The target is a DUF2158 domain-containing protein from Bradyrhizobium: MELKAGDIVMLKSGGQPLTVADVKGDDVTCLWMGAEGDLFRETLPLAVLERLEEVDEDEDEDDDDEE

The starting binder is an antibody Fv: VH: EVQLVESGGGLVQPGGSLRLSCAASGFTFSDFSMNWVRQAPGKGLEWVGEIIVFRKYRTTHYAESVKGRFTISRDDSKNSLYLQMNSLKTEDTAVYYCARDLRLFGLVWNEPDLMDPWGQGTTVTVSS VL: DIVMTQTPLSLSVTPGQPASISCKSSQSVVDLAGTTYLNWVLQKPGQSPQRLIYEVSNRLSGVPDRFSGSGSGTDFTLKISRVEAEDVGVYYCMQDLKGFTFGQGTKLEIK

Co-folded model of the target and the binder:
Amino acid sequence: MELKAGDIVMLKSGGQPLTVADVKGDDVTCLWMGAEGDLFRETLPLAVLERLEEVDEDEDEDDDDEE
Amino acid sequence: EVQLVESGGGLVQPGGSLRLSCAASGFTFSDFSMNWVRQAPGKGLEWVGEIIVFRKYRTTHYAESVKGRFTISRDDSKNSLYLQMNSLKTEDTAVYYCARDLRLFGLVWNEPDLMDPWGQGTTVTVSS
Amino acid sequence: DIVMTQTPLSLSVTPGQPASISCKSSQSVVDLAGTTYLNWVLQKPGQSPQRLIYEVSNRLSGVPDRFSGSGSGTDFTLKISRVEAEDVGVYYCMQDLKGFTFGQGTKLEIK
Repeated sequence: MELKAGDIVMLKSGGQPLTVADVKGDDVTCLWMGAEGDLFRETLPLAVLERLEEVDEDEDEDDDDEE
Repeated sequence: EVQLVESGGGLVQPGGSLRLSCAASGFTFSDFSMNWVRQAPGKGLEWVGEIIVFRKYRTTHYAESVKGRFTISRDDSKNSLYLQMNSLKTEDTAVYYCARDLRLFGLVWNEPDLMDPWGQGTTVTVSS
Repeated sequence: DIVMTQTPLSLSVTPGQPASISCKSSQSVVDLAGTTYLNWVLQKPGQSPQRLIYEVSNRLSGVPDRFSGSGSGTDFTLKISRVEAEDVGVYYCMQDLKGFTFGQGTKLEIK
């Protein structure tokens, strides 16, 4: 699994999605919002992360997943 | 009003396949993670799997008992969630519910009333 | 895998009296953000399940205030301050940190 800044990941143990800020080897710096709105940053091992997949645009209908 | 309606249940032989559908209405379906939960006759609730939604990103997770046999998918243009069930076993006999996920993932929910919609269920019977 | 263990598995309660159900998780259900992913679900006879409580203690819309949730770490409790006839059914604790995992259920009956 290759990660880059801006990718969305989750811990394999669950919980809220995290944003990748930086990748140095197997050290992945992740950002998330705490329950009270604080911004947190932590470096996590690549092995405990799962990357979420971007949804492709569908040509058949106006089903647009843009955010 | 928020509503979920399951369909596609029926009688199937072991080793067979079946596809369940869940039609959603009354909310922006594409914004929500969704779950399948089943209940064998006379038994408790058992999670089958989920499709997680976070912005334009998706991932799926499955209970070990169904991994490799069941596939969850969604079609946001049709407000529909699906469960493709392959290599069915008698222990898959259950009522199958779809349910909207309530996890806010650190975000504040702006709906006036936080709802926990579950469908009425669709029955799958796997027997010879 | 996270295992949820409920006690008792059955309760028989006189109307107007309190009820209490305990739930223990085999591991923490708290994520990095500090959110505790512990829920209580009721299934009334012949009906679909309905969530009563999310994030330990928050009631969903329409849930009476006689229902309260509490706990931390791996130990959680659902209390009904005054049981009413419409409260009969099976109560499940459920974690949703990683997938859903339900407890065995607690059947509440009126005696």

Numbering is sequential along each chain. Binder residues are marked heavy or light, and unmarked residues belong to the target. All structures and mutational effects come from computation rather than experiment.

Heavy CDR2 covers the strand residue Ile8 and runs alongside Leu52 to Val55, pairing with the backbone there. Heavy CDR3 and light CDR1 and CDR3 gather around the loop from Ser13 to Pro17, whose glycines leave the main chain accessible. Light CDR1 also reaches Leu11, Trp32 and Ala35.

## Mutant 1

Light D31Y/Y37S is predicted to bind far worse than the starting design, which remains the parent sequence. Light Tyr31 still touches Gly15 but lacks the aspartate's hydrogen bond to the Gln16 backbone, while light Ser37 loses the tyrosine's contact with Gly15. A bulky ring probably fits poorly where a short polar group meets the main chain.

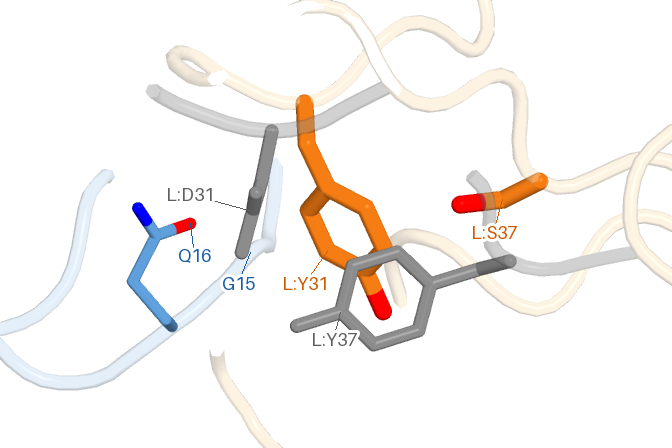
Light D31Y/Y37S beside Gly15 and Gln16, with old side chains gray, new ones orange and target residues blue. The close-ups each come from a single predicted structure, whose polar contacts are dashed; the discussion ignores those that don't recur across predictions.

## Mutant 2

Light A33Y underperforms in silico. The tyrosine lies against Gln16 and Trp32, but the alanine's backbone hydrogen bond with Ala35 disappears, as does the bond from light Asp31 to Gln16. The larger side chain may hold CDR1 away from the target backbone.

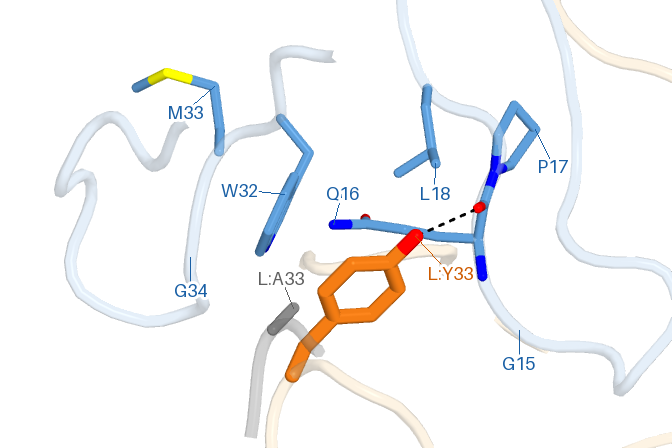
Light A33Y near Gln16, Trp32 and Gly34.

## Mutant 3

Heavy Y57R with light Y37E is predicted to be neutral and is not kept. Arginine covers the same residues as heavy Tyr57, namely Ile8 and Leu52 to Glu54. Light Glu37 leaves Gly15, and light Asp31 loses its hold on Gly15 and Gln16, while light Leu32 gains Leu18. The contacts do not explain why the losses cost so little.

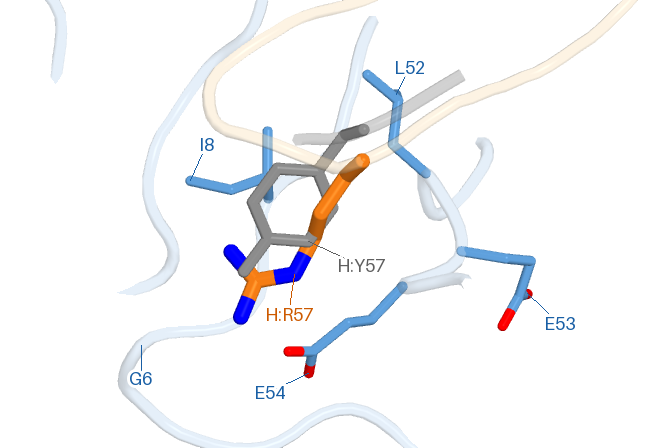
Heavy Y57R beside Ile8 and Leu52 to Glu54.

## Mutant 4

Heavy K56Y/R58N is predicted to weaken binding severely. In the parent sequence, heavy Lys56 forms a salt bridge with Glu54, and heavy Lys56 and Arg58 pair with the backbones of Val55 and Glu53. The mutant cannot be placed reliably, so its contacts are unknown. Removing two positive charges beside an acidic stretch is a plausible cause.

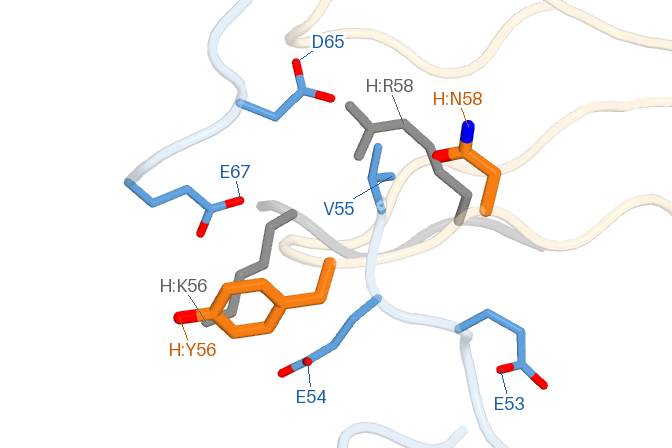
Heavy K56Y/R58N overlaid on the parent's pose, near Glu53, Glu54 and Val55.

## Mutant 5

Heavy Y57W/F105W is predicted to improve binding and becomes the parent sequence. Heavy Trp57 retains the tyrosine's partners, including Ile8 and Leu52. In CDR3, heavy Trp105 rests on Gln16 and Pro17, without the phenylalanine's Gly15 contact in this model. Broader rings may cover these surfaces more fully, although neither mutation can be credited alone.

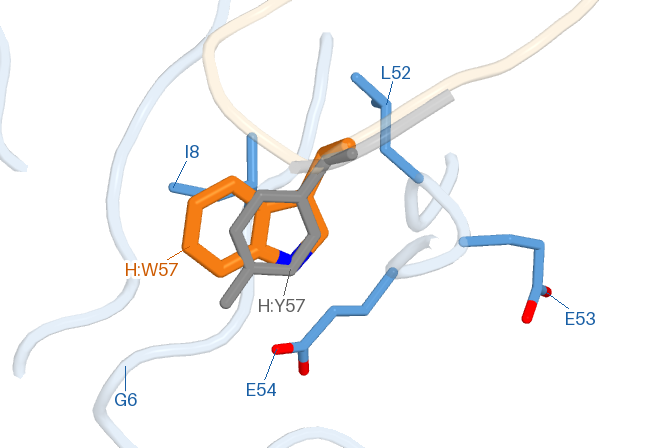
Heavy Y57W with Ile8 and Leu52 to Glu54.

## Mutant 6

Heavy F54A is predicted to be deleterious. The CDR2 phenylalanine spans Ile8 and Pro17, whereas alanine reaches only Pro17. Heavy Trp105 also comes off Gln16 and Pro17, and new contacts with Met10 and Gly34 do not compensate. The ring seems both to cover a hydrophobic patch and to support CDR3.

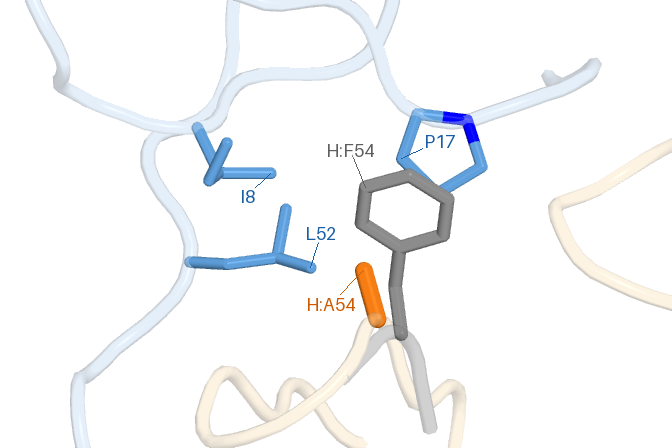
Heavy F54A near Ile8, Pro17 and Leu52.

## Mutant 7

Combining heavy K56R/R58W/W105I with light A33L is predicted to impair binding. The Glu54 salt bridge and the CDR2 backbone pairing survive, and light Leu33 touches the same residues as the alanine. However, heavy Trp58 leans on Glu53 instead of Val55, and heavy Ile105 misses Pro17. Either loss, or the reduced positive charge, could contribute.

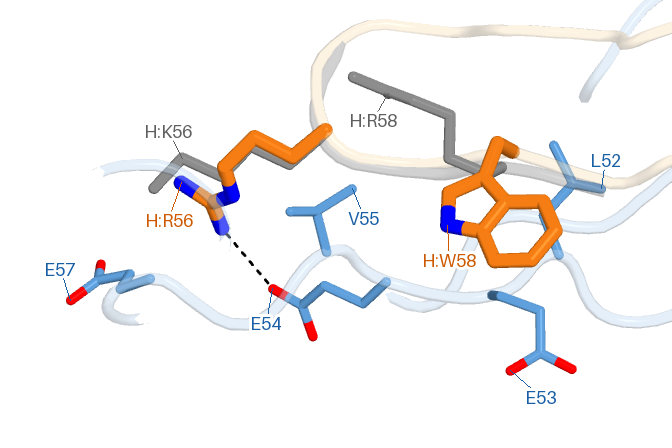
Heavy K56R/R58W alongside Leu52 to Val55.

## Mutant 8

Light L32V outperforms the parent sequence in silico and is carried forward. Valine gives up Leu44 but stays against Leu11 and Trp32, and its backbone hydrogen-bonds to Trp32. Next door, light Ala33 settles onto Gln16 and Gly34 and pairs with the Ala35 backbone. Both bonds occur in the starting design but are missing from mutant 5. The shorter side chain probably lets CDR1 sit closer while keeping its hydrophobic contact.

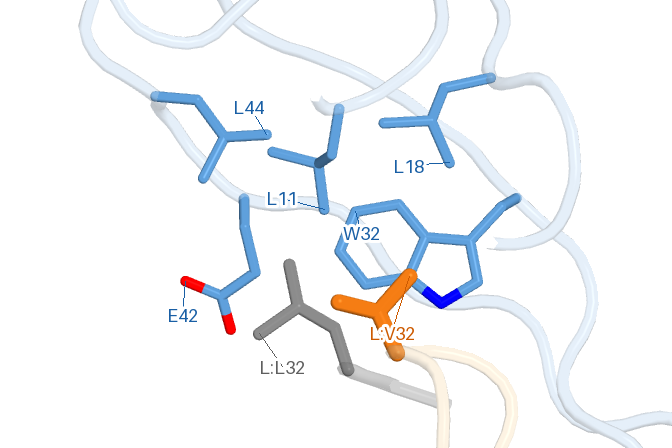
Light L32V among Leu11, Leu18, Trp32 and Leu44.

## Mutant 9

For heavy F54Y/R58Y/W105Y with light D31T, the prediction is much weaker binding. The tyrosines keep their predecessors' contacts, but light Thr31 only grazes Gly15 and Gln16, without the aspartate's hydrogen bond. The binder shifts, and light Val32 loses Leu11 and its bond to Trp32. Together with mutant 1, this suggests that light Asp31 is hard to replace, though neither mutant isolates it.

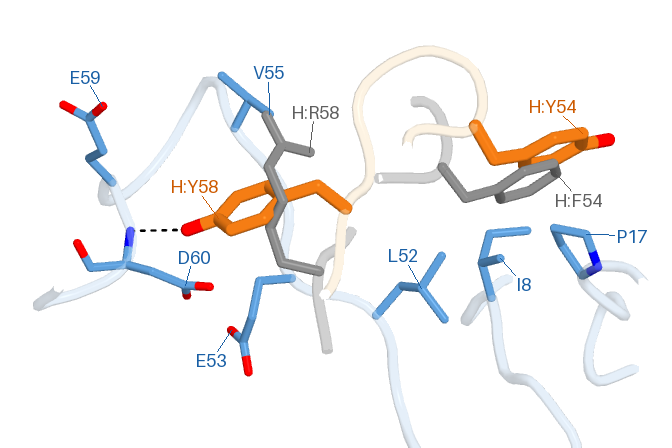
Heavy F54Y/R58Y near Ile8, Pro17, Glu53 and Val55.

## Mutant 10

Heavy W57T/T59R with light V32L/K98Y is predicted to bind worse. Heavy Thr57 still covers Ile8 and Leu52, and heavy Arg59 turns a hydrogen bond with Glu50 into a salt bridge. Light Tyr98 gains Gly14 but drops the lysine's bond to the Lys12 backbone. The binder moves, and with leucine back at light 32, the CDR1 bonds to Trp32 and Ala35 vanish. These losses may outweigh the new charge pair.

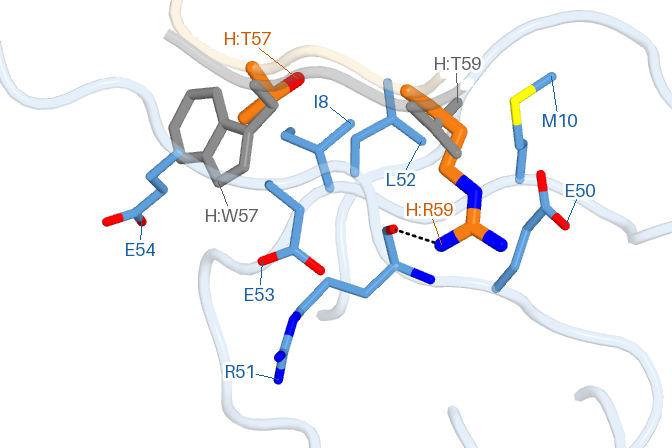
Heavy W57T/T59R beside Ile8, Glu50, Arg51 and Leu52.

## Mutant 11

Light A33Q is predicted to be strongly deleterious. Glutamine hydrogen-bonds to Gln16 and touches Trp32, but gives up the alanine's backbone pairing with Ala35. Light Asp31 and Val32 lose their hydrogen bonds too. As with tyrosine, added bulk here appears to disturb the neighbouring stretch of CDR1.

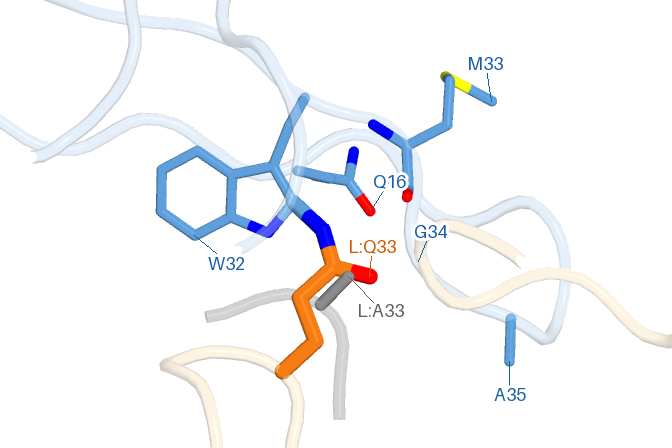
Light A33Q with Gln16 and Trp32 to Ala35.

## Mutant 12

Heavy W57Y/W109L with light V32L/K98R underperforms in silico. Heavy Tyr57 and light Arg98 preserve the existing contacts, and heavy 109 has no stable partner before or after. Light Leu32 again coincides with the loss of the bonds to Trp32 and Ala35. Given mutant 8, that reversion is a likely contributor.

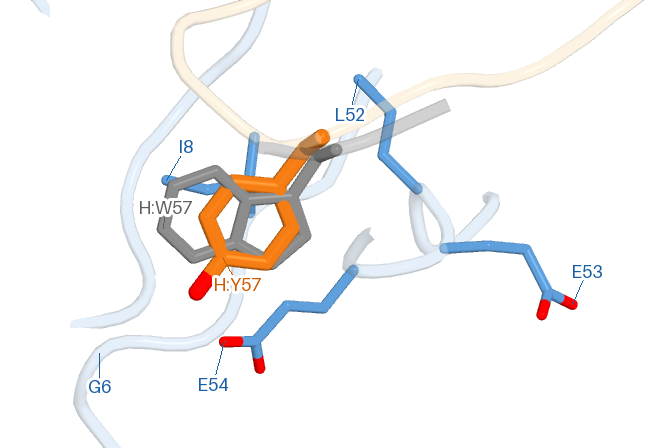
Heavy W57Y next to Ile8 and Leu52 to Glu54.

## Mutant 13

Pairing heavy W105N with light Y37Q is predicted to weaken binding. The tryptophan covers Gly15 to Pro17 and the tyrosine touches Gly15, but neither amide stays in contact with the target. This glycine and proline surface probably suits a broad ring better than a small polar group. Since mutant 3 tolerates losing light Tyr37, the heavy mutation may matter more.

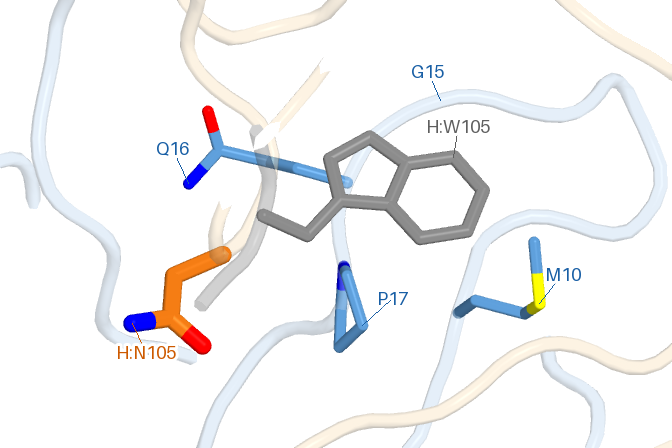
Heavy W105N near Met10 and Gly15 to Pro17.

## Mutant 14

Heavy L107A/P112A with light T35Y/F100Q is predicted to strengthen binding and becomes the parent sequence. Light Tyr35 rests on Ala35, which the threonine only brushes, and light Tyr37 gains a hydrogen bond to the Gln16 backbone. The other three positions, all in the CDR3 loops, make no lasting target contact in either form. The new tyrosine offers the most visible explanation, but indirect effects on loop shape are also possible.

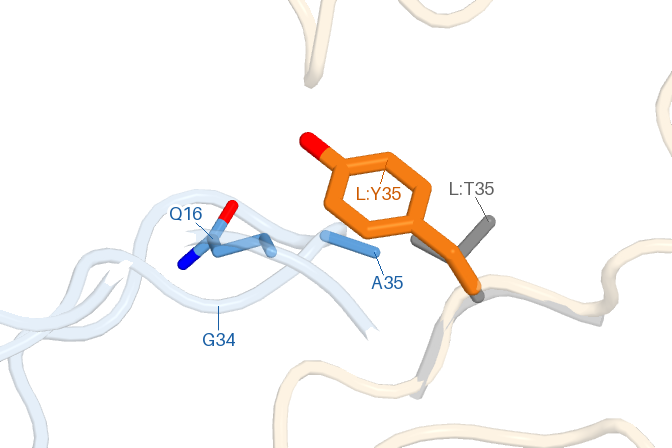
Light T35Y beside Gln16, Gly34 and Ala35.

## Mutant 15

Heavy W57H with light K98H leaves predicted binding about the same, so the parent sequence stays. Heavy His57 meets the same residues as the tryptophan. Light His98 keeps Ser13 and adds Gly14 and a bond to the Lys12 backbone. Both positions may be tolerant, or the two effects may cancel.

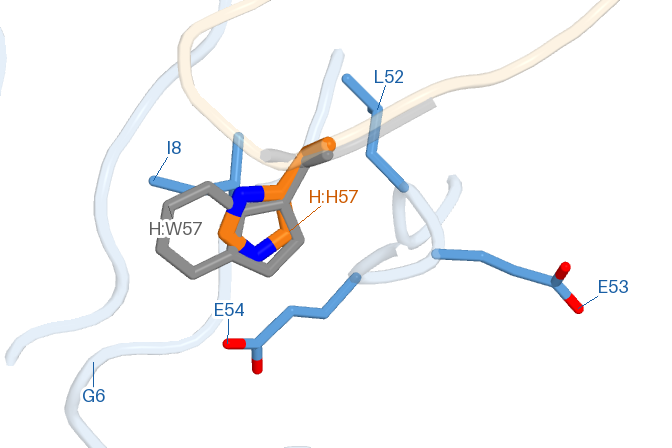
Heavy W57H near Ile8 and Leu52 to Glu54.

## Mutant 16

Heavy R55K is predicted to be neutral and is not adopted. Neither side chain at this CDR2 position engages the target steadily, and the positive charge is conserved.

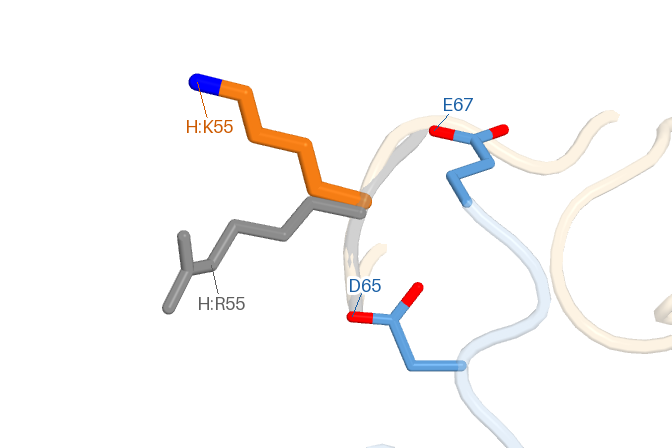
Heavy R55K with Asp65 and Glu67.

## The resulting design

The best design is mutant 14, which is predicted to bind far better than the start. In all, it carries heavy Y57W/F105W/L107A/P112A and light L32V/T35Y/F100Q.

Its sequence is: VH: EVQLVESGGGLVQPGGSLRLSCAASGFTFSDFSMNWVRQAPGKGLEWVGEIIVFRKWRTTHYAESVKGRFTISRDDSKNSLYLQMNSLKTEDTAVYYCARDLRLWGAVWNEADLMDPWGQGTTVTVSS VL: DIVMTQTPLSLSVTPGQPASISCKSSQSVVDVAGYTYLNWVLQKPGQSPQRLIYEVSNRLSGVPDRFSGSGSGTDFTLKISRVEAEDVGVYYCMQDLKGQTFGQGTKLEIK

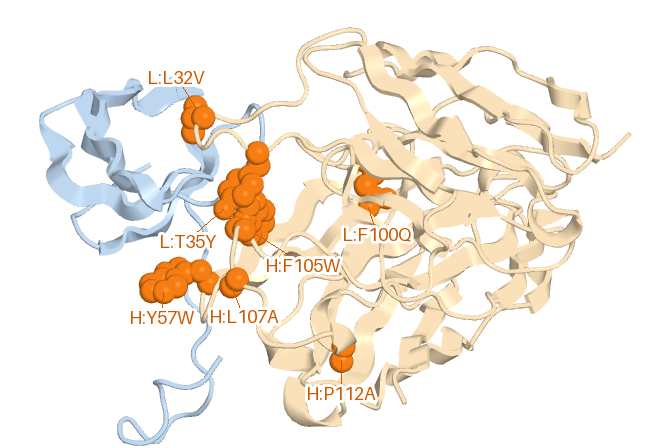
The final complex, with the target pale blue, the binder pale orange and side chains that differ from the start as orange spheres.

## What this target wants

The predictions favor a compact light CDR1 that can hydrogen-bond closely with the target: Asp31 at the Gln16 backbone, Val32 against Leu11 and Trp32, and Ala33 paired with Ala35. Single mutations give the clearest evidence, favoring valine over leucine at light 32 and alanine over tyrosine or glutamine at light 33. Tyrosine fits at light 35, though its benefit is not isolated.

On the heavy chain, they favor aromatic cover for Ile8, Pro17 and Leu52, supplied by heavy Phe54, Trp57 and Trp105. Heavy 57 appears the most permissive of these, with arginine and histidine both occurring in neutral mutants. Basic heavy Lys56 and Arg58 suit the acidic stretch around Glu53 and Glu54.

The models argue against trimming the rings at heavy 54 or 105, removing both of those positive charges, replacing light Asp31, or enlarging light 32 and 33, where new side-chain contacts do not make up for lost backbone hydrogen bonds.